Designing a nanobody against the RimM PRC barrel domain

The target is the PRC barrel domain of ribosome maturation factor RimM from Lactobacillus johnsonii.

Target sequence: EGSYYFKDILNCPVYDAETGEKLGVLENIETPGANDIWEIKPEKGKSFWIPNIESVVKKVDLANKRIEVTLLEGL

Starting nanobody, numbered sequentially along the chain: QVQLAESGGGLVQPGGSLRLSCSASGGYFKVSPMGWYRQAPGKQRELVASITAGYREKTNYADSVKGRFTISRDNVEKRVYLEMNNLKPEDTAVYYCNARFLDSQYWGQGTQVTVSS

Structure prediction before any mutation:
């Protein structure tokens, strides 16, 4: 159930919901507790991680392979 | 939950250096902003340095330590460091590692740094 979901969203492009900037692709997911954390790999530069919570992950559109996130200050 | 443990404190002469280390447990380190705070006897706890977790890491320092202290993080080893150089007697304090996740803050037990002749 959960593993089939991860397969569906891995490698999806990730965009900043506010600016439209492409941030990278979803490269990895870890499930350390109630909240997943997602690794975003930019085309250039090092990866960064975000929490899968409603204030951060704003849209997951599987049909169009598009994820939109809001990068919270200091998070 | 996040559990934090500081190490690297001790007694050092003025002008000396120390490297503090903070190990973090739990799976949320990579998404947690981290910081070092300090508290001298009779004073309020104050921010020394902070480092963000997410997109394009950013650091911030108290004016009193700029140019002398450097904060860094290692997301693989789940550690935060404070490199302290040119130490002064006024740097004497208990240093605390801090992590934030969601609307919570987490603190270590602290490590004593004493700068004295």
């Amino acid at each position: 159930e959960g593993s089939y979901y991860f397969k569906d969203i891995l490698n999806c492009p990730v965009y900043d919901a506010e600016t439209g900037e492409k941030l990278g692709v979803l490269e990895n997911i870890e499930t350390p507790g109630a909240n997943d954390i997602w690794e975003i790999k930019p085309e250039k530069g090092k990866s960064f991680w975000i929490p899968n919570i409603e204030s951060v992950v704003k849209k997951v559109d599987l049909a169009n392979k598009r994820i939109e996130v809001t990068l919270l200050e200091g998070l | 939950q996040v559990q934090l443990a500081e190490s690297g404190g001790g007694l050092v002469q003025p002008g000396g250096s120390l490297r503090l280390s903070c190990s973090a447990s739990g799976g949320y380190f990579k998404v947690s902003p981290m910081g070092w705070y300090r508290q001298a006897p009779g004073k309020q706890r104050e921010l020394v340095a902070s480092i963000t977790a997410g997109y394009r890491e950013k650091t911030n320092y108290a004016d009193s330590v700029k140019g002398r202290f450097t904060i860094s993080r290692d997301n693989v080893e789940k550690r935060v460091y404070l490199e302290m150089n040119n130490l002064k007697p006024e740097d004497t304090a208990v240093y605390y590692c801090n992590a934030r996740f969601l609307d919570s803050q987490y603190w270590g037990q602290g490590t004593q740094v004493t700068v004295s002749s």

All structures and binding effects described here are predicted by computation, and none has been measured.

1. What happens to predicted affinity when the binder takes lysine 30 to glutamine, proline 33 to threonine and serine 50 to asparagine? It rises. In CDR1, Lys30 forms a salt bridge with the target's Glu30 and lies against Trp49. Glutamine trades the bridge for a hydrogen bond, stays against Trp49 and also reaches Ile37. Thr33 loosens proline's contact with target Gly74, and CDR2 position 50 makes no lasting contact either way. In CDR3, Phe101 meets target Pro51 while Leu102 pulls back from Ile53. No single substitution can take the credit, and all three enter the working design.

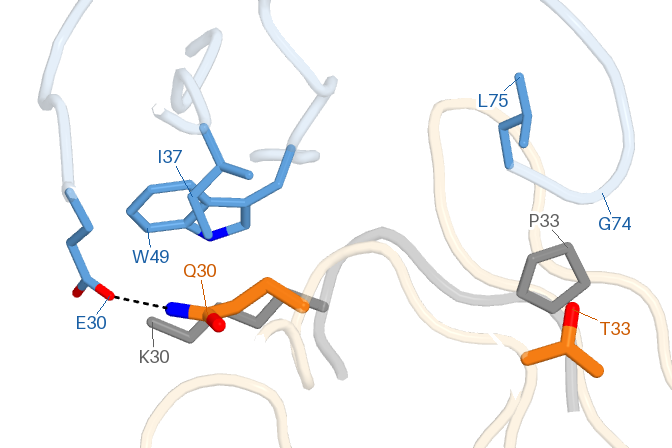
Lysine 30 to glutamine and proline 33 to threonine near target Glu30, Ile37, Trp49 and Gly74, with old side chains gray, new ones orange and target residues blue. Only one of the repeated predictions is pictured each time, with dashes for its possible hydrogen bonds; the description keeps to bonds found in a majority of the models.

2. Please excuse the basic question, but what do valine 31 to methionine, alanine 53 to glutamine and glycine 54 to lysine do to predicted affinity? They reduce it sharply. The binder's Val31, in CDR1, nestles against the target's strand residues Ile37, Trp49, Ile50 and Pro51, while its CDR2 residues Ala53 and Gly54 only skim the surface. All three replacements are larger, so crowding is plausible, but the variant cannot be placed reliably enough to tell.

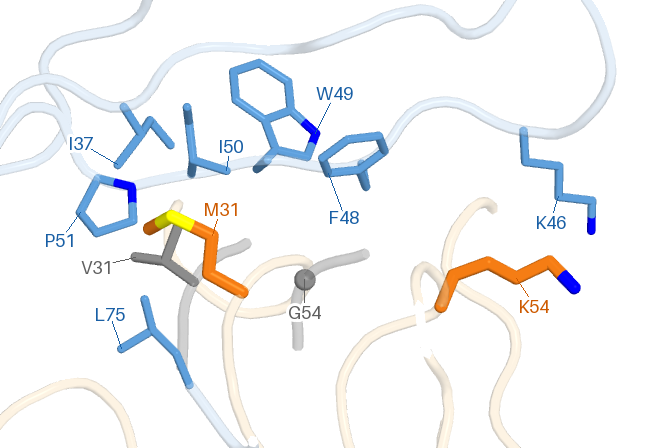
Valine 31 to methionine and glycine 54 to lysine near target Ile37, Phe48, Trp49, Pro51 and Leu75.

3. Would you keep or drop a design with tyrosine 28 to aspartate, valine 31 to alanine and phenylalanine 101 to leucine? Drop it; predicted binding suffers badly. The binder's Tyr28, in CDR1, covers target Pro32, Asn35 and Ile37 and hydrogen-bonds to the backbone of Ala34 and Asn35. Shrinking it along with Val31 and Phe101 probably removes too much nonpolar surface, though no dependable model of the complex emerges.

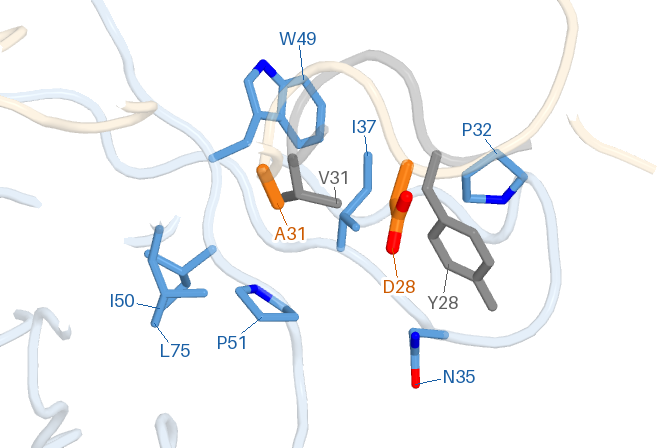
Valine 31 to alanine and tyrosine 28 to aspartate near target Pro32, Asn35, Ile37 and Trp49.

4. Can you tell me whether valine 31 to isoleucine, lysine 58 to tyrosine and phenylalanine 101 to valine improve or worsen predicted binding? They worsen it. The binder's Ile31 keeps all of valine's partners. However, Tyr58 in CDR2 gives up lysine's salt bridge with target Glu73, and Val101 loses Pro51, which the binder's Leu102 takes up instead. The lost contacts are the likelier cause, but the substitutions are not separated.

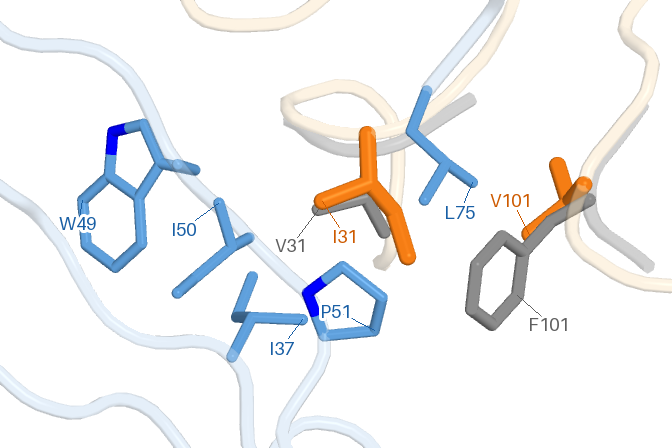
Valine 31 to isoleucine and phenylalanine 101 to valine near target Ile37, Trp49, Ile50 and Pro51.

5. Is the tyrosine 28 to leucine design predicted to be a stronger binder? No, a weaker one. Leucine retains target Pro32 but loses Asn35, Ile37 and the hydrogen bonds to the loop backbone. A new bond from the binder's Thr33 to the backbone of target Gly74 does not compensate. Nonpolar bulk alone seems insufficient here, whereas tyrosine offers both a broad ring and a hydroxyl.

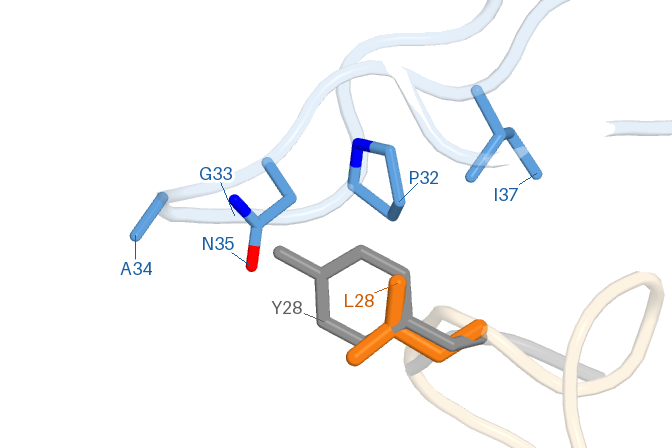
Tyrosine 28 to leucine beside target Pro32, Ala34, Asn35 and Ile37.

6. How would tyrosine 28 to proline, alanine 53 to methionine and tyrosine 55 to glutamate change the binder's engagement with the target? They are predicted to weaken it greatly. Proline cannot supply Tyr28's hydrogen bonds. In CDR2, the binder's Tyr55 rests on target Leu23, Phe48 and Leu71, and glutamate would bring a negative charge to this oily patch near Glu21. These are only possible reasons, since the variant's position on the target is uncertain.

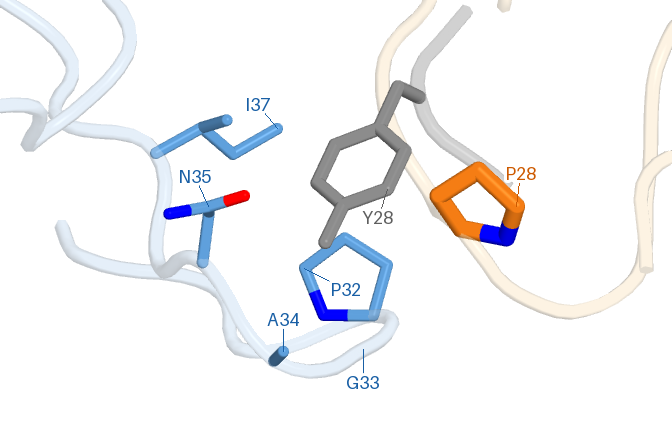
Tyrosine 28 to proline, with the variant laid onto the earlier design's pose, beside target Pro32, Asn35 and Ile37.

7. What happens to predicted affinity when glutamine 30 to glycine is introduced into the binder? It falls. Without a side chain, the position loses its hydrogen bond to target Glu30 and its contact with Ile37, and merely grazes Trp49. Glutamine probably suits this spot because its stem lies along the nonpolar residues while its amide meets the acid. Glycine may also make CDR1 floppier.

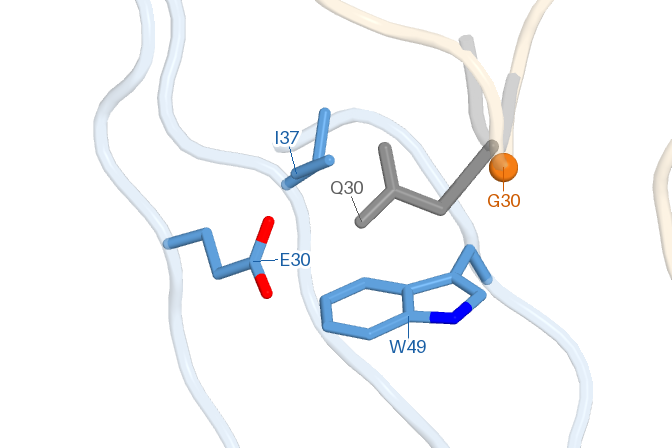
Glutamine 30 to glycine beside target Glu30, Ile37 and Trp49.

8. What, if I may ask, do alanine 53 to glutamate, glycine 54 to leucine and tyrosine 55 to glycine do to predicted affinity? They reduce it steeply. The binder's Leu54 gains a firmer contact with target Leu75, but Glu53 only brushes Phe48 and Trp49, and Gly55 all but vacates tyrosine's patch. The binder's Thr52 also comes away from target Gly74. Moving the glycine and adding a charge may reshape CDR2 unfavorably, with no one substitution clearly responsible.

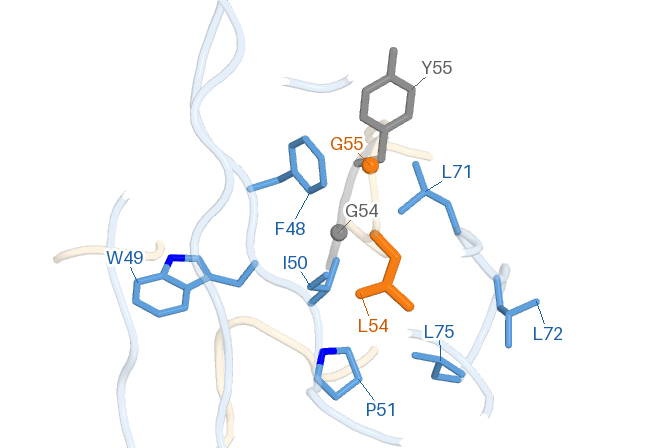
Glycine 54 to leucine and tyrosine 55 to glycine near target Phe48, Trp49, Leu71 and Leu75.

9. Would you keep the glycine 27 to aspartate design or drop it? Drop it; binding is expected to suffer. This CDR1 position goes from brushing target Pro32 to resting against it, so the contacts do not explain the decline. Perhaps the loop needs glycine's backbone freedom, or the acidic target disfavors another negative charge.

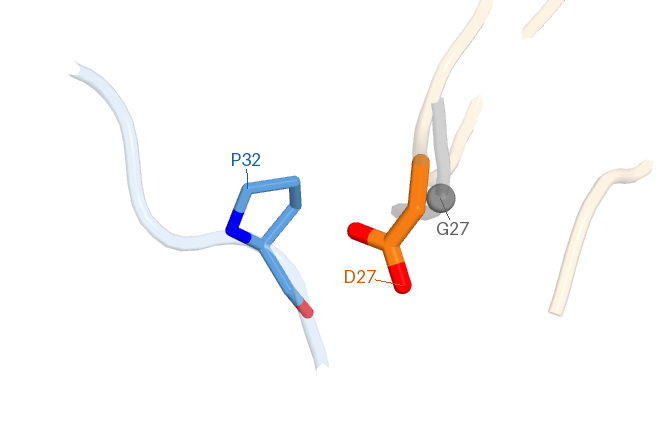
Glycine 27 to aspartate beside target Pro32.

10. Can you tell me whether valine 31 to threonine, tyrosine 55 to tryptophan and leucine 102 to aspartate help or hurt predicted binding? They hurt it severely. Threonine puts a hydroxyl into the binder's nonpolar Val31 contact, tryptophan enlarges the ring facing target Phe48, and aspartate adds charge where Leu102 lightly meets target Ile53 and Leu75. Any of these could matter, and the modelled complex is too uncertain to say which.

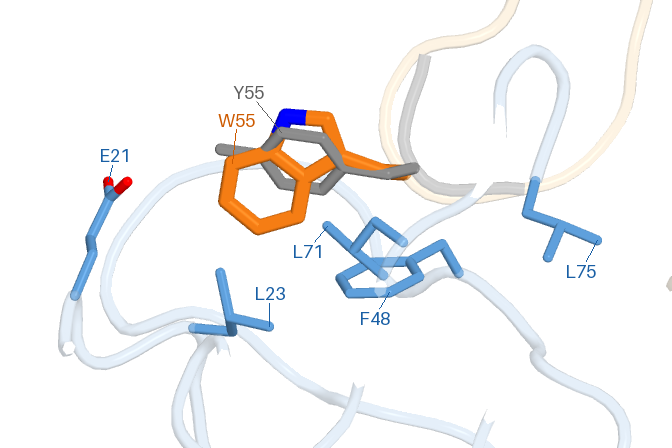
Tyrosine 55 to tryptophan near target Glu21, Leu23, Phe48 and Leu71.

11. Is the phenylalanine 101 to methionine design a stronger binder in the prediction? No, it is weaker. Both CDR3 side chains lie against target Pro51, so no lost partner accounts for the difference. A flat, rigid aromatic ring may simply fit the proline better than a flexible chain does.

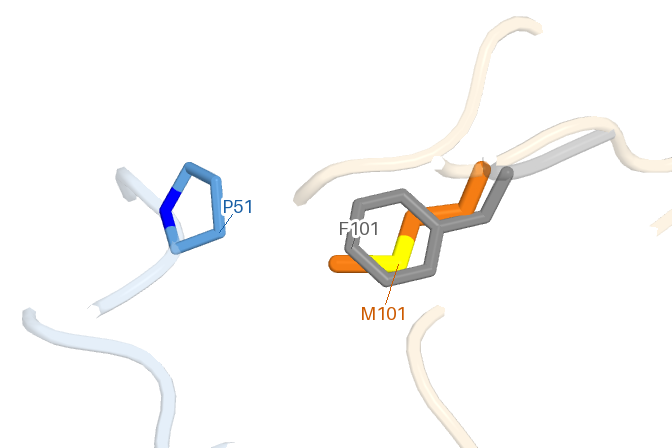
Phenylalanine 101 to methionine beside target Pro51.

12. How would tyrosine 55 to alanine change the binder's engagement with the target? It leaves predicted engagement about the same. Alanine still touches target Phe48 but gives up Leu23 and Leu71. The tyrosine ring apparently contributes little overall, despite the surface it covers. The working design retains Tyr55.

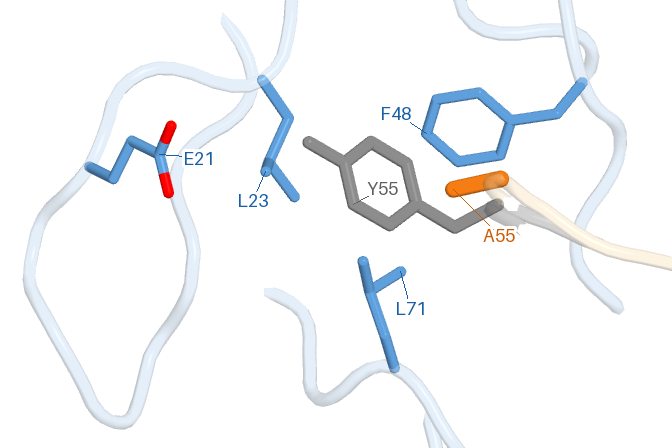
Tyrosine 55 to alanine near target Leu23, Phe48 and Leu71.

13. What happens to predicted affinity with tyrosine 28 to glutamine, glutamine 30 to tyrosine and phenylalanine 101 to methionine? It falls a long way. The binder's Gln28 holds only target Pro32, Tyr30 keeps Ile37 and Trp49 but loses the bond to Glu30, and Met101 just grazes Asn35 and Pro51. The binder's Tyr55 gains a hydrogen bond to target Glu21, to little avail. The losses echo those of designs 5, 7 and 11 and probably add up.

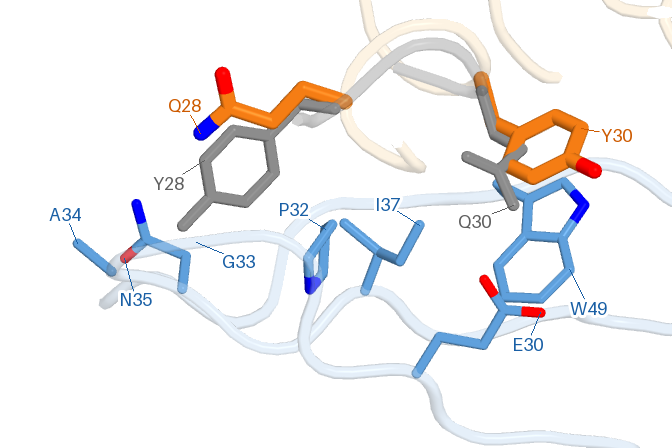
Tyrosine 28 to glutamine and glutamine 30 to tyrosine near target Glu30, Pro32, Asn35, Ile37 and Trp49.

14. Forgive a simple question, but what does tyrosine 55 to arginine do to predicted affinity? It raises it. Arginine lets go of target Leu23, stays against Phe48 and Leu71, and forms a salt bridge with Glu21. Since alanine matches tyrosine here, the gain likely comes from the charge pairing, delivered by a stem long enough to cross the nonpolar patch. Arg55 joins the working design.

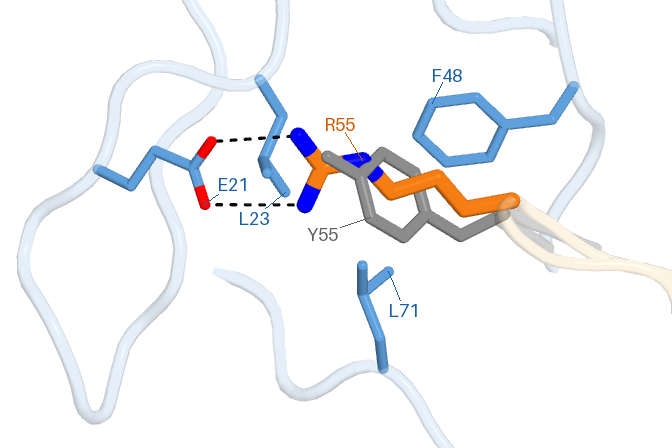
Tyrosine 55 to arginine near target Glu21, Leu23, Phe48 and Leu71.

15. Would you keep or drop the arginine 55 to serine design? Drop it; modelled binding suffers. Short, neutral serine touches only target Phe48, giving up Leu71 and the bridge to Glu21. The binder's framework Lys78 also loses a salt bridge with target Glu30. The result fits the idea that arginine's reach and charge supply its advantage.

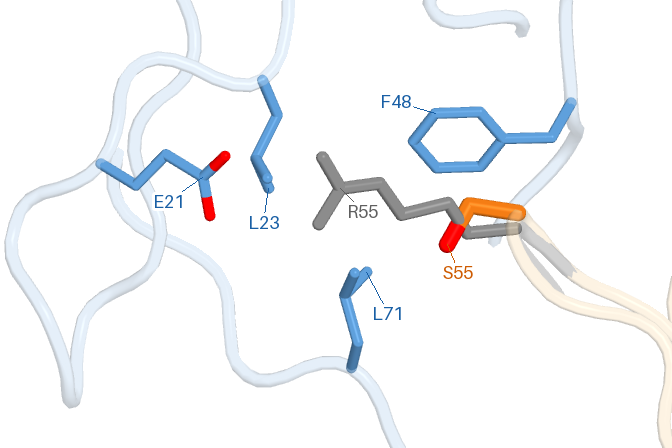
Arginine 55 to serine near target Glu21, Phe48 and Leu71.

16. Can you tell me whether threonine 52 to tyrosine improves or worsens predicted binding? It improves it. In CDR2, threonine contacts only target Gly74, whereas tyrosine spreads over Glu73 as well. The binder's Leu102 gains a backbone-to-backbone hydrogen bond with target Leu75, while its Lys58 loses the salt bridge to Glu73. The wider cover of this loop and the new bond seem to outweigh that loss. Tyr52 joins the working design.

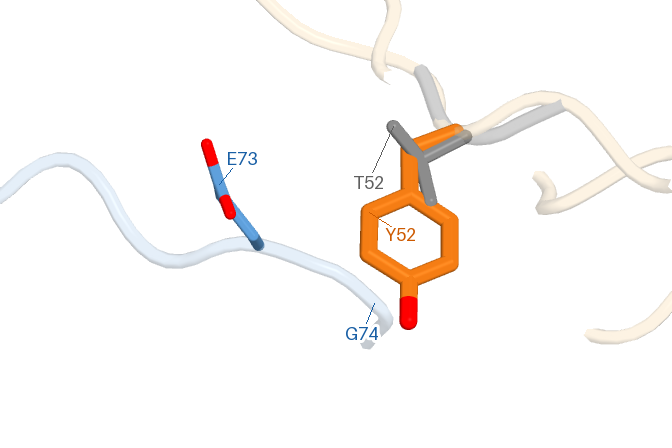
Threonine 52 to tyrosine beside target Glu73 and Gly74.

17. Is the arginine 55 to histidine design expected to bind more strongly? No, far more weakly. Histidine, shorter and mostly uncharged, keeps target Phe48 but loses Glu21 and Leu71. The binder's Lys58 regains its bridge to target Glu73, but Leu102 loses its backbone bond to Leu75. That further loss may help explain why the drop is steeper than with serine.

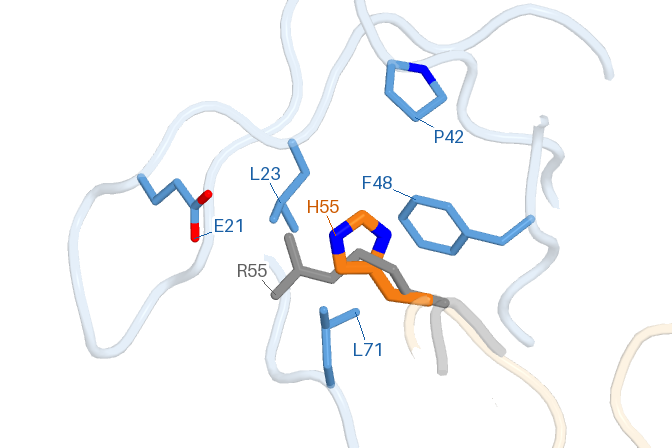
Arginine 55 to histidine near target Glu21, Phe48 and Leu71.

The best overall is design 16, which carries Gln30, Thr33, Asn50, Tyr52 and Arg55. It has a confidently modelled interface and is predicted to bind far better than the starting nanobody.

Final sequence: QVQLAESGGGLVQPGGSLRLSCSASGGYFQVSTMGWYRQAPGKQRELVANIYAGRREKTNYADSVKGRFTISRDNVEKRVYLEMNNLKPEDTAVYYCNARFLDSQYWGQGTQVTVSS

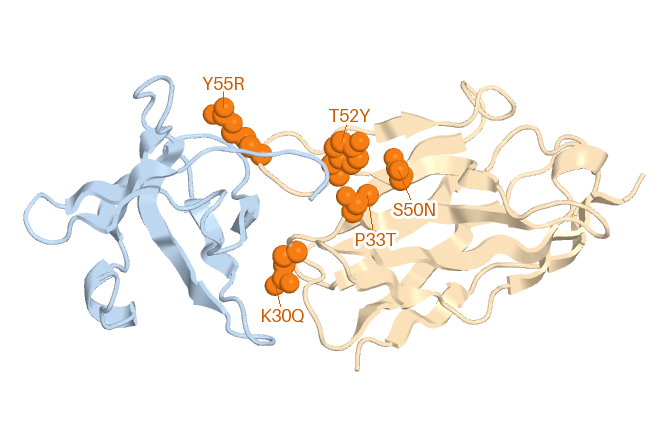
The whole final complex, with the target pale blue, the binder pale orange and side chains that differ from the start as orange spheres.

For this target, the predictions favor a CDR1 with tyrosine at 28, to cover the target's Pro32 to Asn35 loop and bond to its backbone, and glutamine at 30, to reach Glu30 across Ile37 and Trp49. Valine at 31 fits the nonpolar strand surface, though it is never varied alone.

In CDR2, they favor tyrosine at 52 over target Glu73 and Gly74, and a long, positive arginine at 55 that crosses Phe48 and Leu71 to pair with Glu21. In CDR3, they favor phenylalanine at 101 against target Pro51 and Leu75. The final model also links the binder's Glu57 to target Lys46, Arg100 to the Gly74 backbone and the Leu102 backbone to Leu75, though these links are not tested separately.

The predictions argue against aspartate at binder position 27, leucine at 28, glycine at 30, methionine at 101, and serine or histidine in place of Arg55. Designs that enlarge positions 53 or 54 also fare poorly, but always alongside other substitutions, so that warning is less certain.